Designing a minibinder against a Thermoprotei peptidase A2 domain protein

The target is a peptidase A2 domain-containing protein from Thermoprotei, and the sequence used here may be a single domain of it.

Target sequence: MGSVVVDAEVRGPGGGVGLRVLVDTGFYGDIITTPEKAQGLGMEFKYERVGRLPDGSIVKVKYGGGEIKVKDSVTYGDVEVWPNLKLPTNVDALLGVTALEKFEFRVGSKTGRLERAEPYLL

The site is made mostly of strands, which carry target Glu48, Arg49, Val50, Arg52, Ile58, Tyr63 and Asp78. It also takes in a loop bearing Tyr28 and a helical stretch from Thr98 to Lys102. The binder is a helical protein of 84 residues.

Starting binder sequence: MSLEEIKRKHREEYKRFYEAVKKEAEENPLGFLSFLASGGFDIIEKMVILDILGIEYKSEEDLERKMDEVIRRARRLKRRIEAQ

Structure prediction before any mutation:
Amino acid sequence: MGSVVVDAEVRGPGGGVGLRVLVDTGFYGDIITTPEKAQGLGMEFKYERVGRLPDGSIVKVKYGGGEIKVKDSVTYGDVEVWPNLKLPTNVDALLGVTALEKFEFRVGSKTGRLERAEPYLL
Amino acid sequence: MSLEEIKRKHREEYKRFYEAVKKEAEENPLGFLSFLASGGFDIIEKMVILDILGIEYKSEEDLERKMDEVIRRARRLKRRIEAQ
Repeated sequence: MGSVVVDAEVRGPGGGVGLRVLVDTGFYGDIITTPEKAQGLGMEFKYERVGRLPDGSIVKVKYGGGEIKVKDSVTYGDVEVWPNLKLPTNVDALLGVTALEKFEFRVGSKTGRLERAEPYLL
Repeated sequence: MSLEEIKRKHREEYKRFYEAVKKEAEENPLGFLSFLASGGFDIIEKMVILDILGIEYKSEEDLERKMDEVIRRARRLKRRIEAQ
């Protein structure tokens, strides 16, 4: 099964920015991105938390709320900014489980694509 | 390898993570909740978290089970807060 990459739009006070997002069902959250990609969002990232990168380093993760649009669905969610995060080529952000739940999307077990889902997600 | 041996072998990593997470828990409860809800912790991180929460664990299996419960509770509380 290949990777699921879709287009998303994230909107802050300065307008909407298109992002290519990798669907990551192992990520509990809405959207994770890098400082470089976050600069274009025009959002305020006023909240912080501790995070740990795969190499064991401890970082401060900054986050804030914004509108997230995927396909024809729009929701409000947290955008997390992780310093030193490495993303695959041509991927701007990760789209996580809580965003999928808000949109009522799922990843089809046989197709590997985003599909409309029942209200209860695993 | 026993949990005691693992902790001893990685004592510097354990200490650094413990201090960072404890400070987060004390100074930023909402951030700490979000951290717990994120899941995906390794064995050192699980031991740190349960030690900070004051939750005893006797074996790796017990550690895993209790950590899973902590994560589930954190996620439930986080959802409840967001719904308000």

At the outset, the binder's first helix lies against target Arg49, Val50, Arg52 and Ile58, and its fourth helix reaches target Tyr28. Binder Glu13, Asp42 and Glu45 form salt bridges with target Arg52. All structures are computed, and every verdict on binding comes from a prediction about the interface, not a measurement. Each variant is made from, and compared with, the best design so far, called the template.

1. What does A37E do to the starting design? The variant ranks far lower. Binder Ala37, in the second helix, only grazes target Tyr28, and with glutamate there the binder cannot be placed reliably on the target. A long, charged side chain may fit poorly where a methyl group sat.

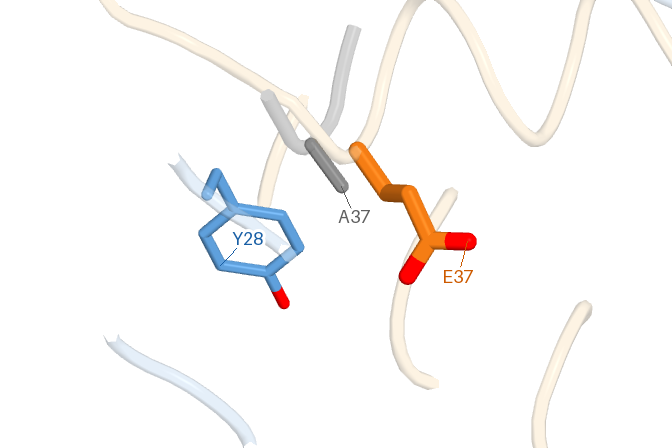
A37E near target Tyr28, with the old side chain in gray, the new one in orange and the target in blue. Here and below, any dashes link polar atoms that lie close in one sampled model; some don't hold up in repeat predictions, and the text doesn't count them.

2. How does F17Q fare? It is predicted to impair binding severely. Binder Phe17, in the first helix, rests against target Arg52 and Ile58, whereas the glutamine variant has no dependable modelled complex. An aromatic ring can cover both an arginine side chain and a branched hydrocarbon, which a flexible, polar amide probably does much less well.

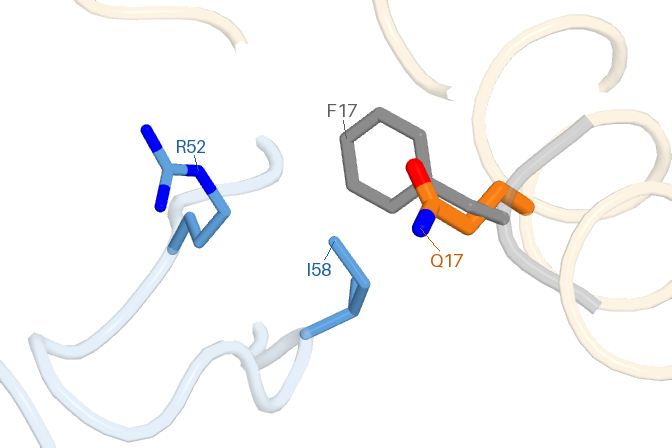
F17Q beside target Arg52 and Ile58.

3. What happens with G31P/S38P/I44D? This variant ranks far lower. In the template, binder Gly31 brushes target Glu48, Arg49 and Tyr63, binder Ser38 brushes target Tyr28 and Arg49, and binder Ile44 makes no consistent contact. The variant's position on the target is uncertain. Proline could distort the second helix, or aspartate could unsettle the third, but no single change can be blamed.

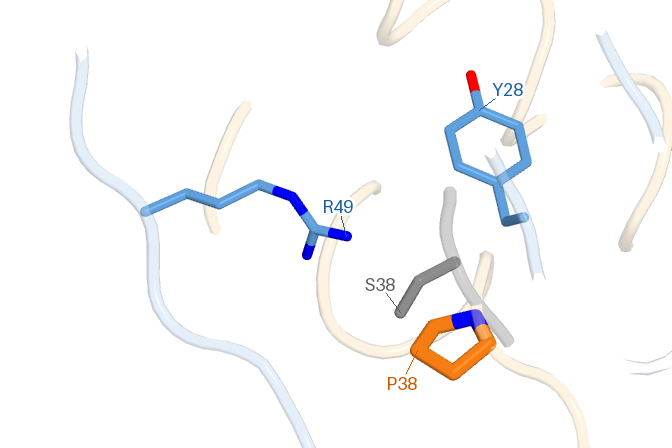
The S38P change of this variant, with target Tyr28 and Arg49.

4. What does S38P do alone? It is predicted to improve binding, and the variant becomes the template. Where serine made only glancing contact, Pro38 in the binder's loop sits against target Tyr28, and binder Arg75 gains a salt bridge to target Glu101. Proline plausibly stiffens the loop while offering the aromatic ring a nonpolar surface. The previous result therefore seems to involve G31P, I44D or the combination.

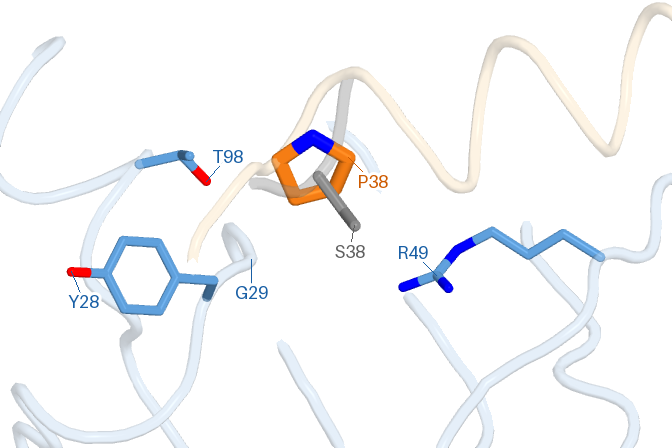
S38P with target Tyr28, Gly29, Arg49 and Thr98, the old binder overlaid on the new pose.

5. Where does F17Q/A20S/E24L rank against the new template? It ranks far lower. All three positions lie in the binder's first helix, where Phe17 covers target Arg52 and Ile58, and Ala20 also meets that isoleucine. Binder Glu24 lies along target Arg49 and Val50, hydrogen bonds to the Val50 backbone and pairs with target Lys60. No trustworthy complex emerges for the variant. Since F17Q was damaging alone, the cost of the other changes is unknown.

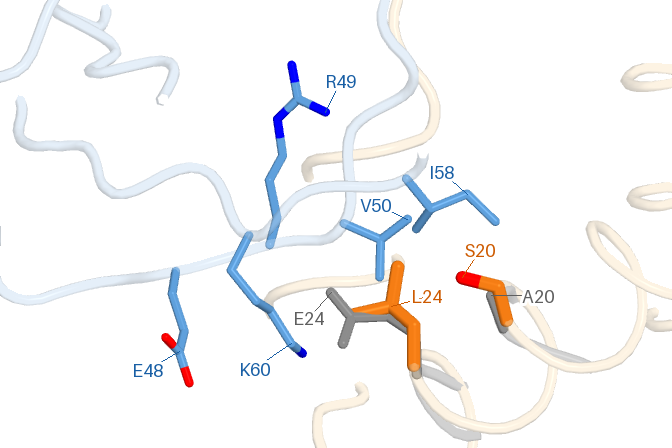
E24L and A20S overlaid on the earlier pose, with target Glu48, Arg49, Val50, Ile58 and Lys60.

6. What is the effect of F17N/F35E/G40D? Together they are predicted to diminish binding greatly. The binder gives up the ring of Phe17, on target Arg52 and Ile58, and that of Phe35, on target Val50, while its loop residue Gly40, near target Tyr28, becomes charged. The variant cannot be positioned with confidence. Lost hydrophobic contact is a likely reason, though the changes are not separated.

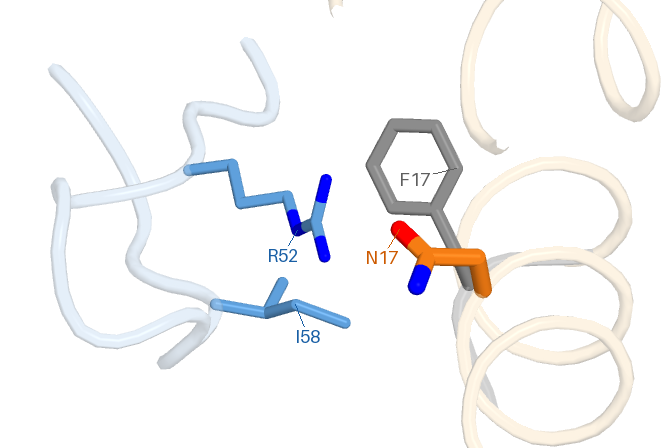
F17N overlaid on the earlier pose, with target Arg52 and Ile58.

7. How does I44L compare? It ranks higher and is carried forward with S38P. Ile44, in the binder's third helix, has no lasting contact with the target, while Leu44 just reaches target Arg52. Binder Glu13 stops packing against that arginine but keeps its salt bridge. These small differences do not explain the gain, although leucine generally suits a helix better than isoleucine.

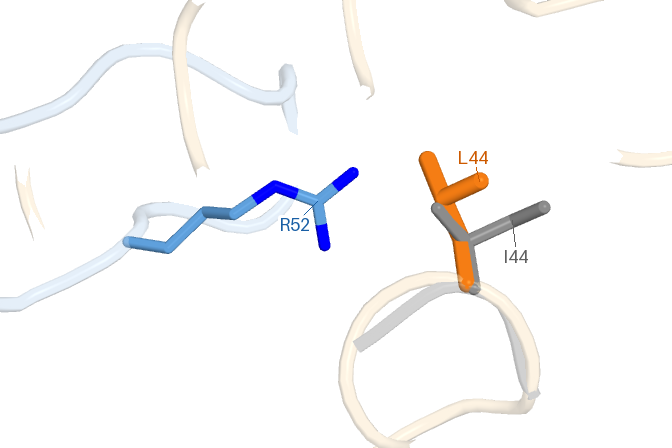
I44L near target Arg52.

8. What follows from D42T? The change is predicted to impair binding sharply. Asp42, in a binder loop, forms a salt bridge with target Arg52, whereas threonine makes no persistent contact. A neutral hydroxyl is apparently no substitute for a carboxylate facing a positive charge.

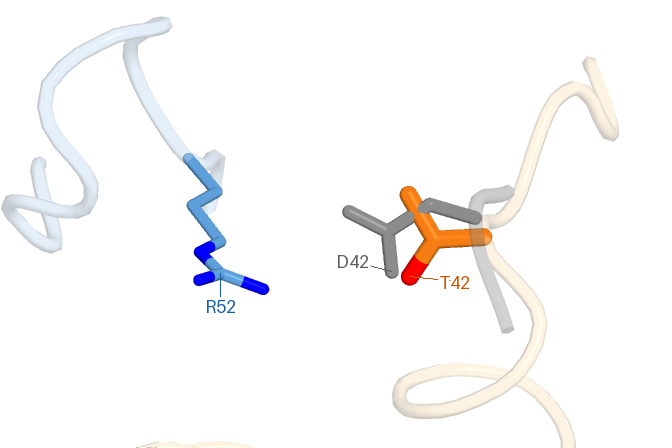
D42T beside target Arg52.

9. How does P38S/L44V/A83S fare? It ranks far lower. Serine at binder position 38 merely skims target Tyr28, Arg49 and Thr98, giving up proline's packing on the tyrosine. Binder Val44 loses leucine's light touch on target Arg52, and binder position 83 has no regular contact either way. Replacing both earlier improvements probably accounts for the drop, in unknown shares.

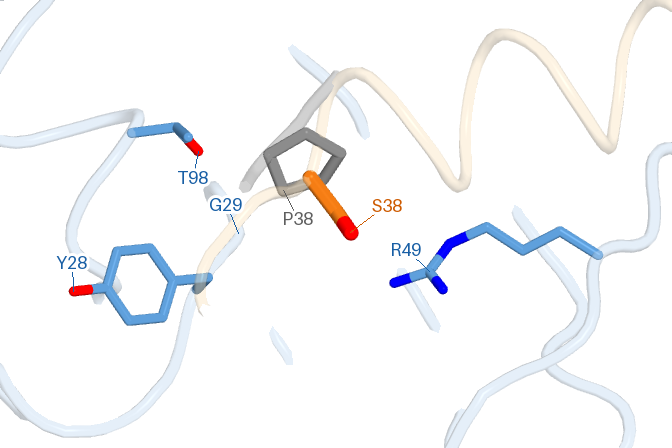
P38S with target Tyr28, Gly29, Arg49 and Thr98.

10. What does G31Y do? It is predicted to diminish binding greatly. Glycine in the binder's second helix lightly touched target Glu48, Arg49 and Tyr63; tyrosine presses on Arg49 and hydrogen bonds to the target's Val50 backbone. The binder shifts, however. Despite some new contacts elsewhere, its Ala20 leaves target Ile58, and its Glu24 loses both its packing on Arg49 and its own bond to Val50. The bulky ring seems to win its contacts by displacing the first helix.

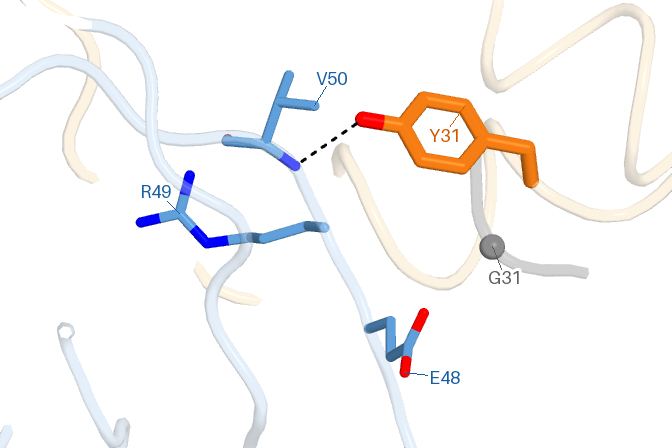
G31Y with target Glu48, Arg49 and Val50, the old binder overlaid on the new pose.

11. Where does D42S rank? It ranks far lower than the template. Binder Ser42 keeps only a faint contact with target Arg52 in place of aspartate's salt bridge. Because unbranched serine fares as poorly as threonine, the missing negative charge is a likelier cause than threonine's shape.

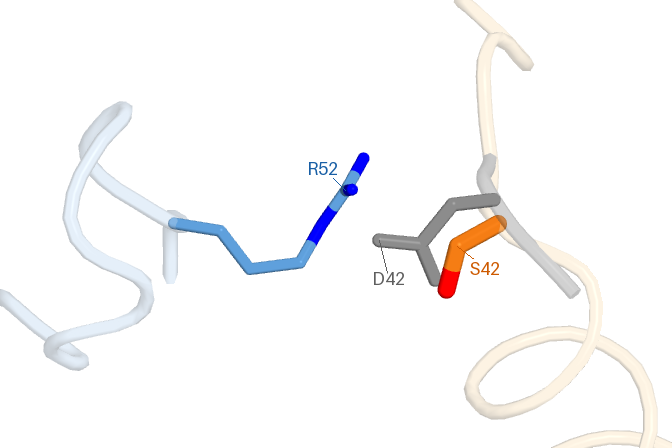
D42S beside target Arg52.

12. What comes of H10R/R16K/S34H? The set is predicted to boost binding, and all three changes join the template. Binder Lys16 lies against target Ile58, which arginine only grazed. Binder His34 packs against and hydrogen bonds to target Tyr63, as serine did. Binder Arg10, replacing a histidine with no stable contact, brings a like charge near target Arg52, and binder Lys78 now approaches target Lys102. The added packing may outweigh these repulsions, but no change can be credited individually.

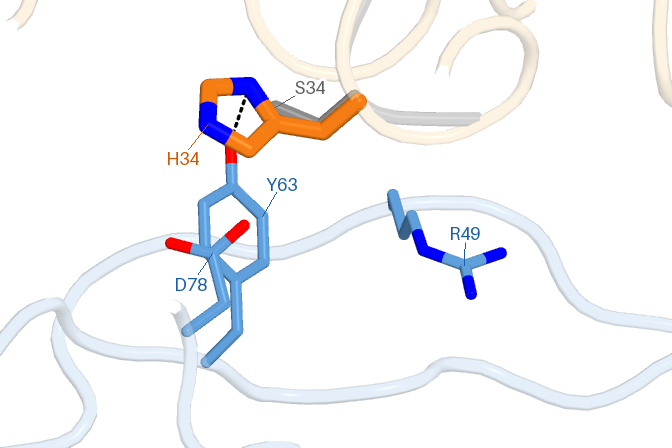
S34H with target Arg49, Tyr63 and Asp78.

13. How does G40S compare with this template? It ranks lower. Binder Gly40 brushes target Tyr28, and serine makes no consistent contact. Binder Pro38 loses its packing on that tyrosine, and binder Arg75 settles against it, giving up its salt bridge to target Glu101. A new hydrogen bond from binder His34 to target Asp78 evidently does not compensate. Glycine may allow a loop shape that serine disfavors.

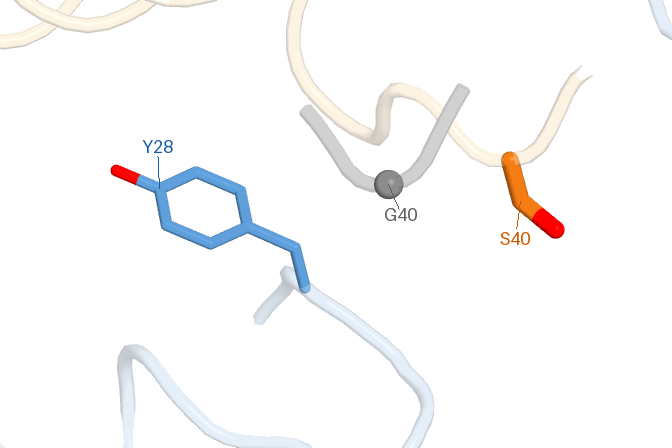
G40S near target Tyr28.

14. What is the result of F17Y/G31A/P38A? The variant is predicted to impair binding severely. Binder Tyr17 still covers target Arg52 and Ile58, and binder Ala31 meets target Arg49 more fully than glycine did, but binder Ala38 hardly reaches target Tyr28. Also gone are the hydrogen bond from binder Asn28 to the target's Glu48 backbone and the pairing of binder Arg75 with target Glu101. Crowding at position 31 and the loss of proline are both plausible causes, and the added hydroxyl at 17 is not ruled out.

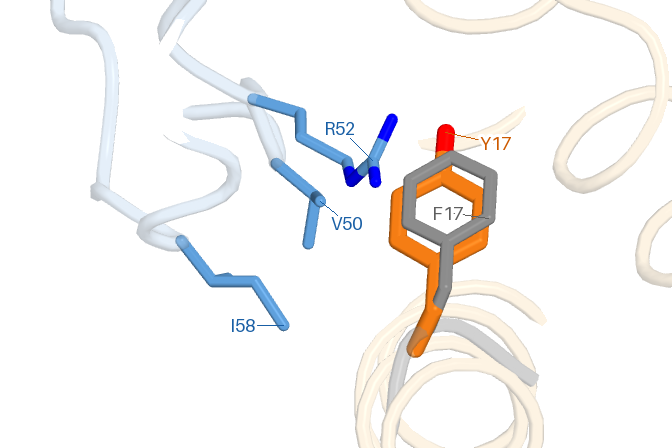
F17Y with target Val50, Arg52 and Ile58.

15. What does E13D do? It ranks about the same, and the template is kept. Glu13, in the binder's first helix, forms a salt bridge with target Arg52, while the shorter aspartate has no steady partner on the target. This particular bridge thus appears dispensable, at least while the residue stays acidic.

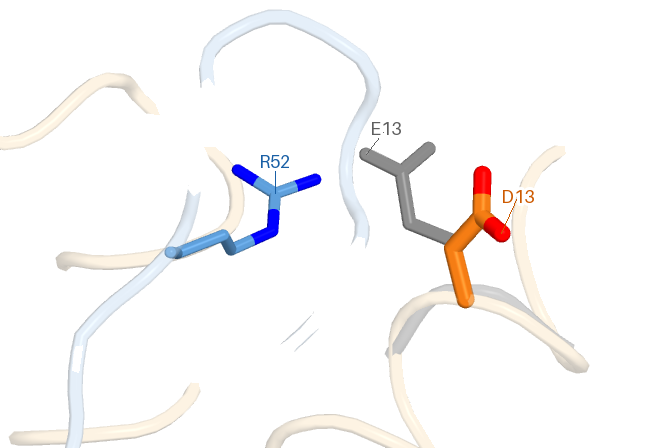
E13D near target Arg52.

16. How does H34Y fare? Predicted binding is essentially unchanged, so histidine stays. Binder Tyr34 loses histidine's hydrogen bond to target Tyr63 but still lies against that ring, and it adds packing on target Asp78 and a backbone hydrogen bond to target Arg49. The gains and the loss seem to balance.

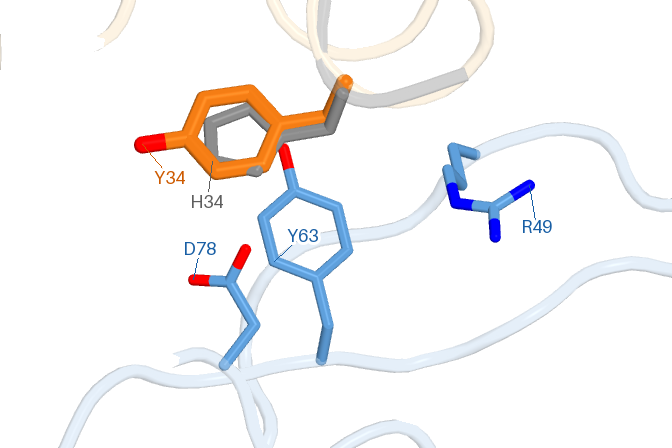
H34Y with target Arg49, Tyr63 and Asp78.

17. What happens with R75M? The variant ranks far lower. Arg75, in the binder's fourth helix, pairs with target Glu101, whereas methionine rests on target Tyr28. Further along the helix, binder Lys78 loses a salt bridge to target Asp78 and binder Glu82 comes off target Tyr76. The arginine's charge pair may hold this whole stretch in place, which nonpolar contact apparently cannot do.

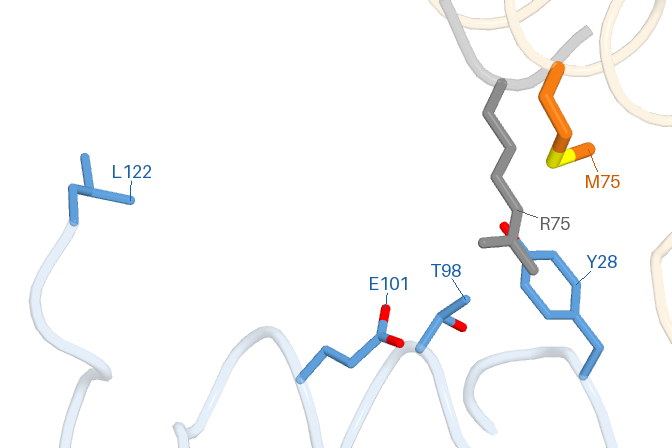
R75M with target Tyr28, Thr98, Glu101 and Leu122.

18. What is the effect of E13K? It is predicted to diminish binding sharply. Binder Lys13 finds no lasting contact to replace the salt bridge with target Arg52. Binder Lys16 also leaves target Ile58, and binder Arg10 is no longer close to Arg52. Since aspartate lost the same bridge at no evident cost, the likelier problem is an added positive charge among these basic residues.

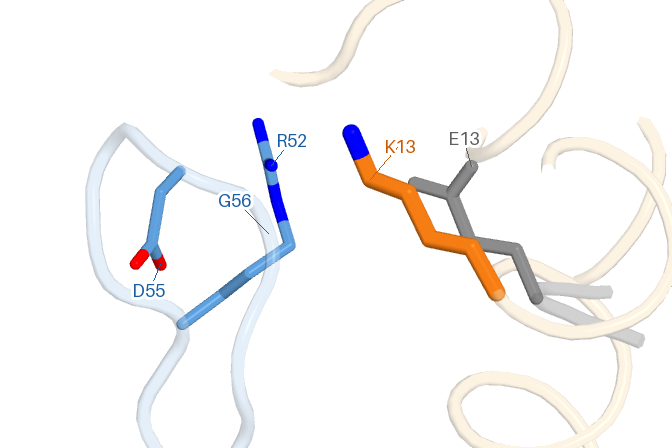
E13K with target Arg52, Asp55 and Gly56.

19. Where does H34Y/R75I/I81V rank? It ranks far lower. Binder Ile75 only grazes target Tyr28 and cannot pair with target Glu101, and binder Glu82 again leaves target Tyr76. Binder Tyr34 now touches target Arg49, Tyr63 and Asp78 only lightly, while binder position 81 has no consistent contact before or after. Given the results for H34Y and R75M alone, losing the arginine is the most probable cause.

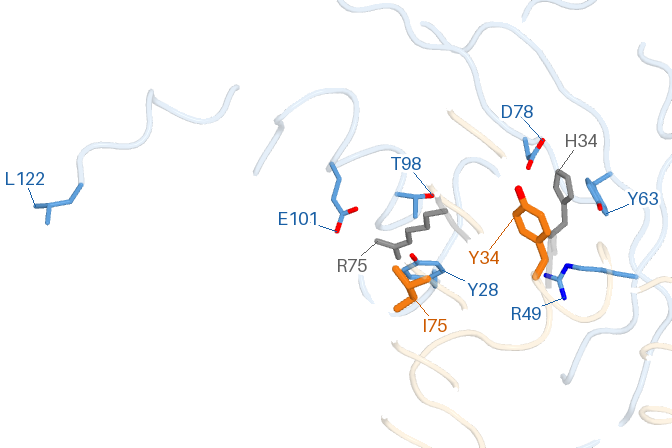
H34Y and R75I with target Tyr28, Arg49, Tyr63, Asp78 and Glu101 among the residues drawn.

The best design overall is variant 12, which carries H10R/R16K/S34H/S38P/I44L. It ranks far higher than the starting design, and its interface is predicted with confidence.

Final binder sequence: MSLEEIKRKRREEYKKFYEAVKKEAEENPLGFLHFLAPGGFDILEKMVILDILGIEYKSEEDLERKMDEVIRRARRLKRRIEAQ

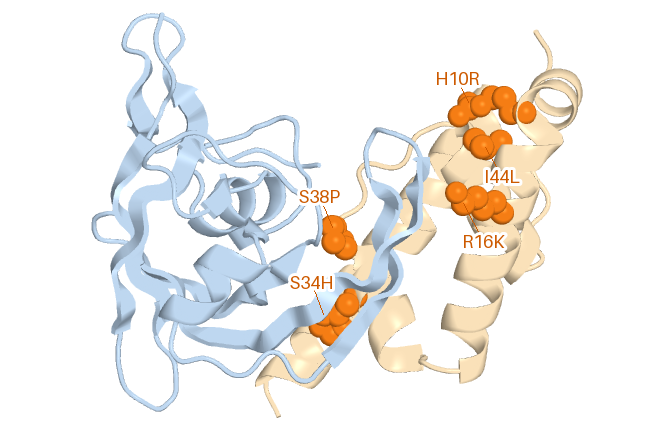
The whole final complex, with the target in pale blue, the binder in pale orange and the side chains that differ from the start as orange spheres.

The predictions favor a binder that meets target Arg52 with both negative charge and an aromatic ring. The clearest cases are binder Asp42, for its salt bridge, and Phe17, which also covers target Ile58. Binder Glu45 pairs with the same arginine but is untested, and position 13 accepts either acid. Binder Lys16, Ala20, Glu24 and Phe35 extend the contact over target Ile58, Arg49 and Val50, though none is tested alone.

Elsewhere on the binder, the predictions favor proline at 38 against target Tyr28, arginine at 75 opposite target Glu101, leucine at 44, and histidine or tyrosine at 34 beside target Tyr63. Glycine is preferred at 31 and 40. They argue against a polar amide at 17, glutamate at 37, bulk at 31, lysine at 13 and removing the charge at 42 or 75. A new contact appears to be worth little here if it dislodges those already in place.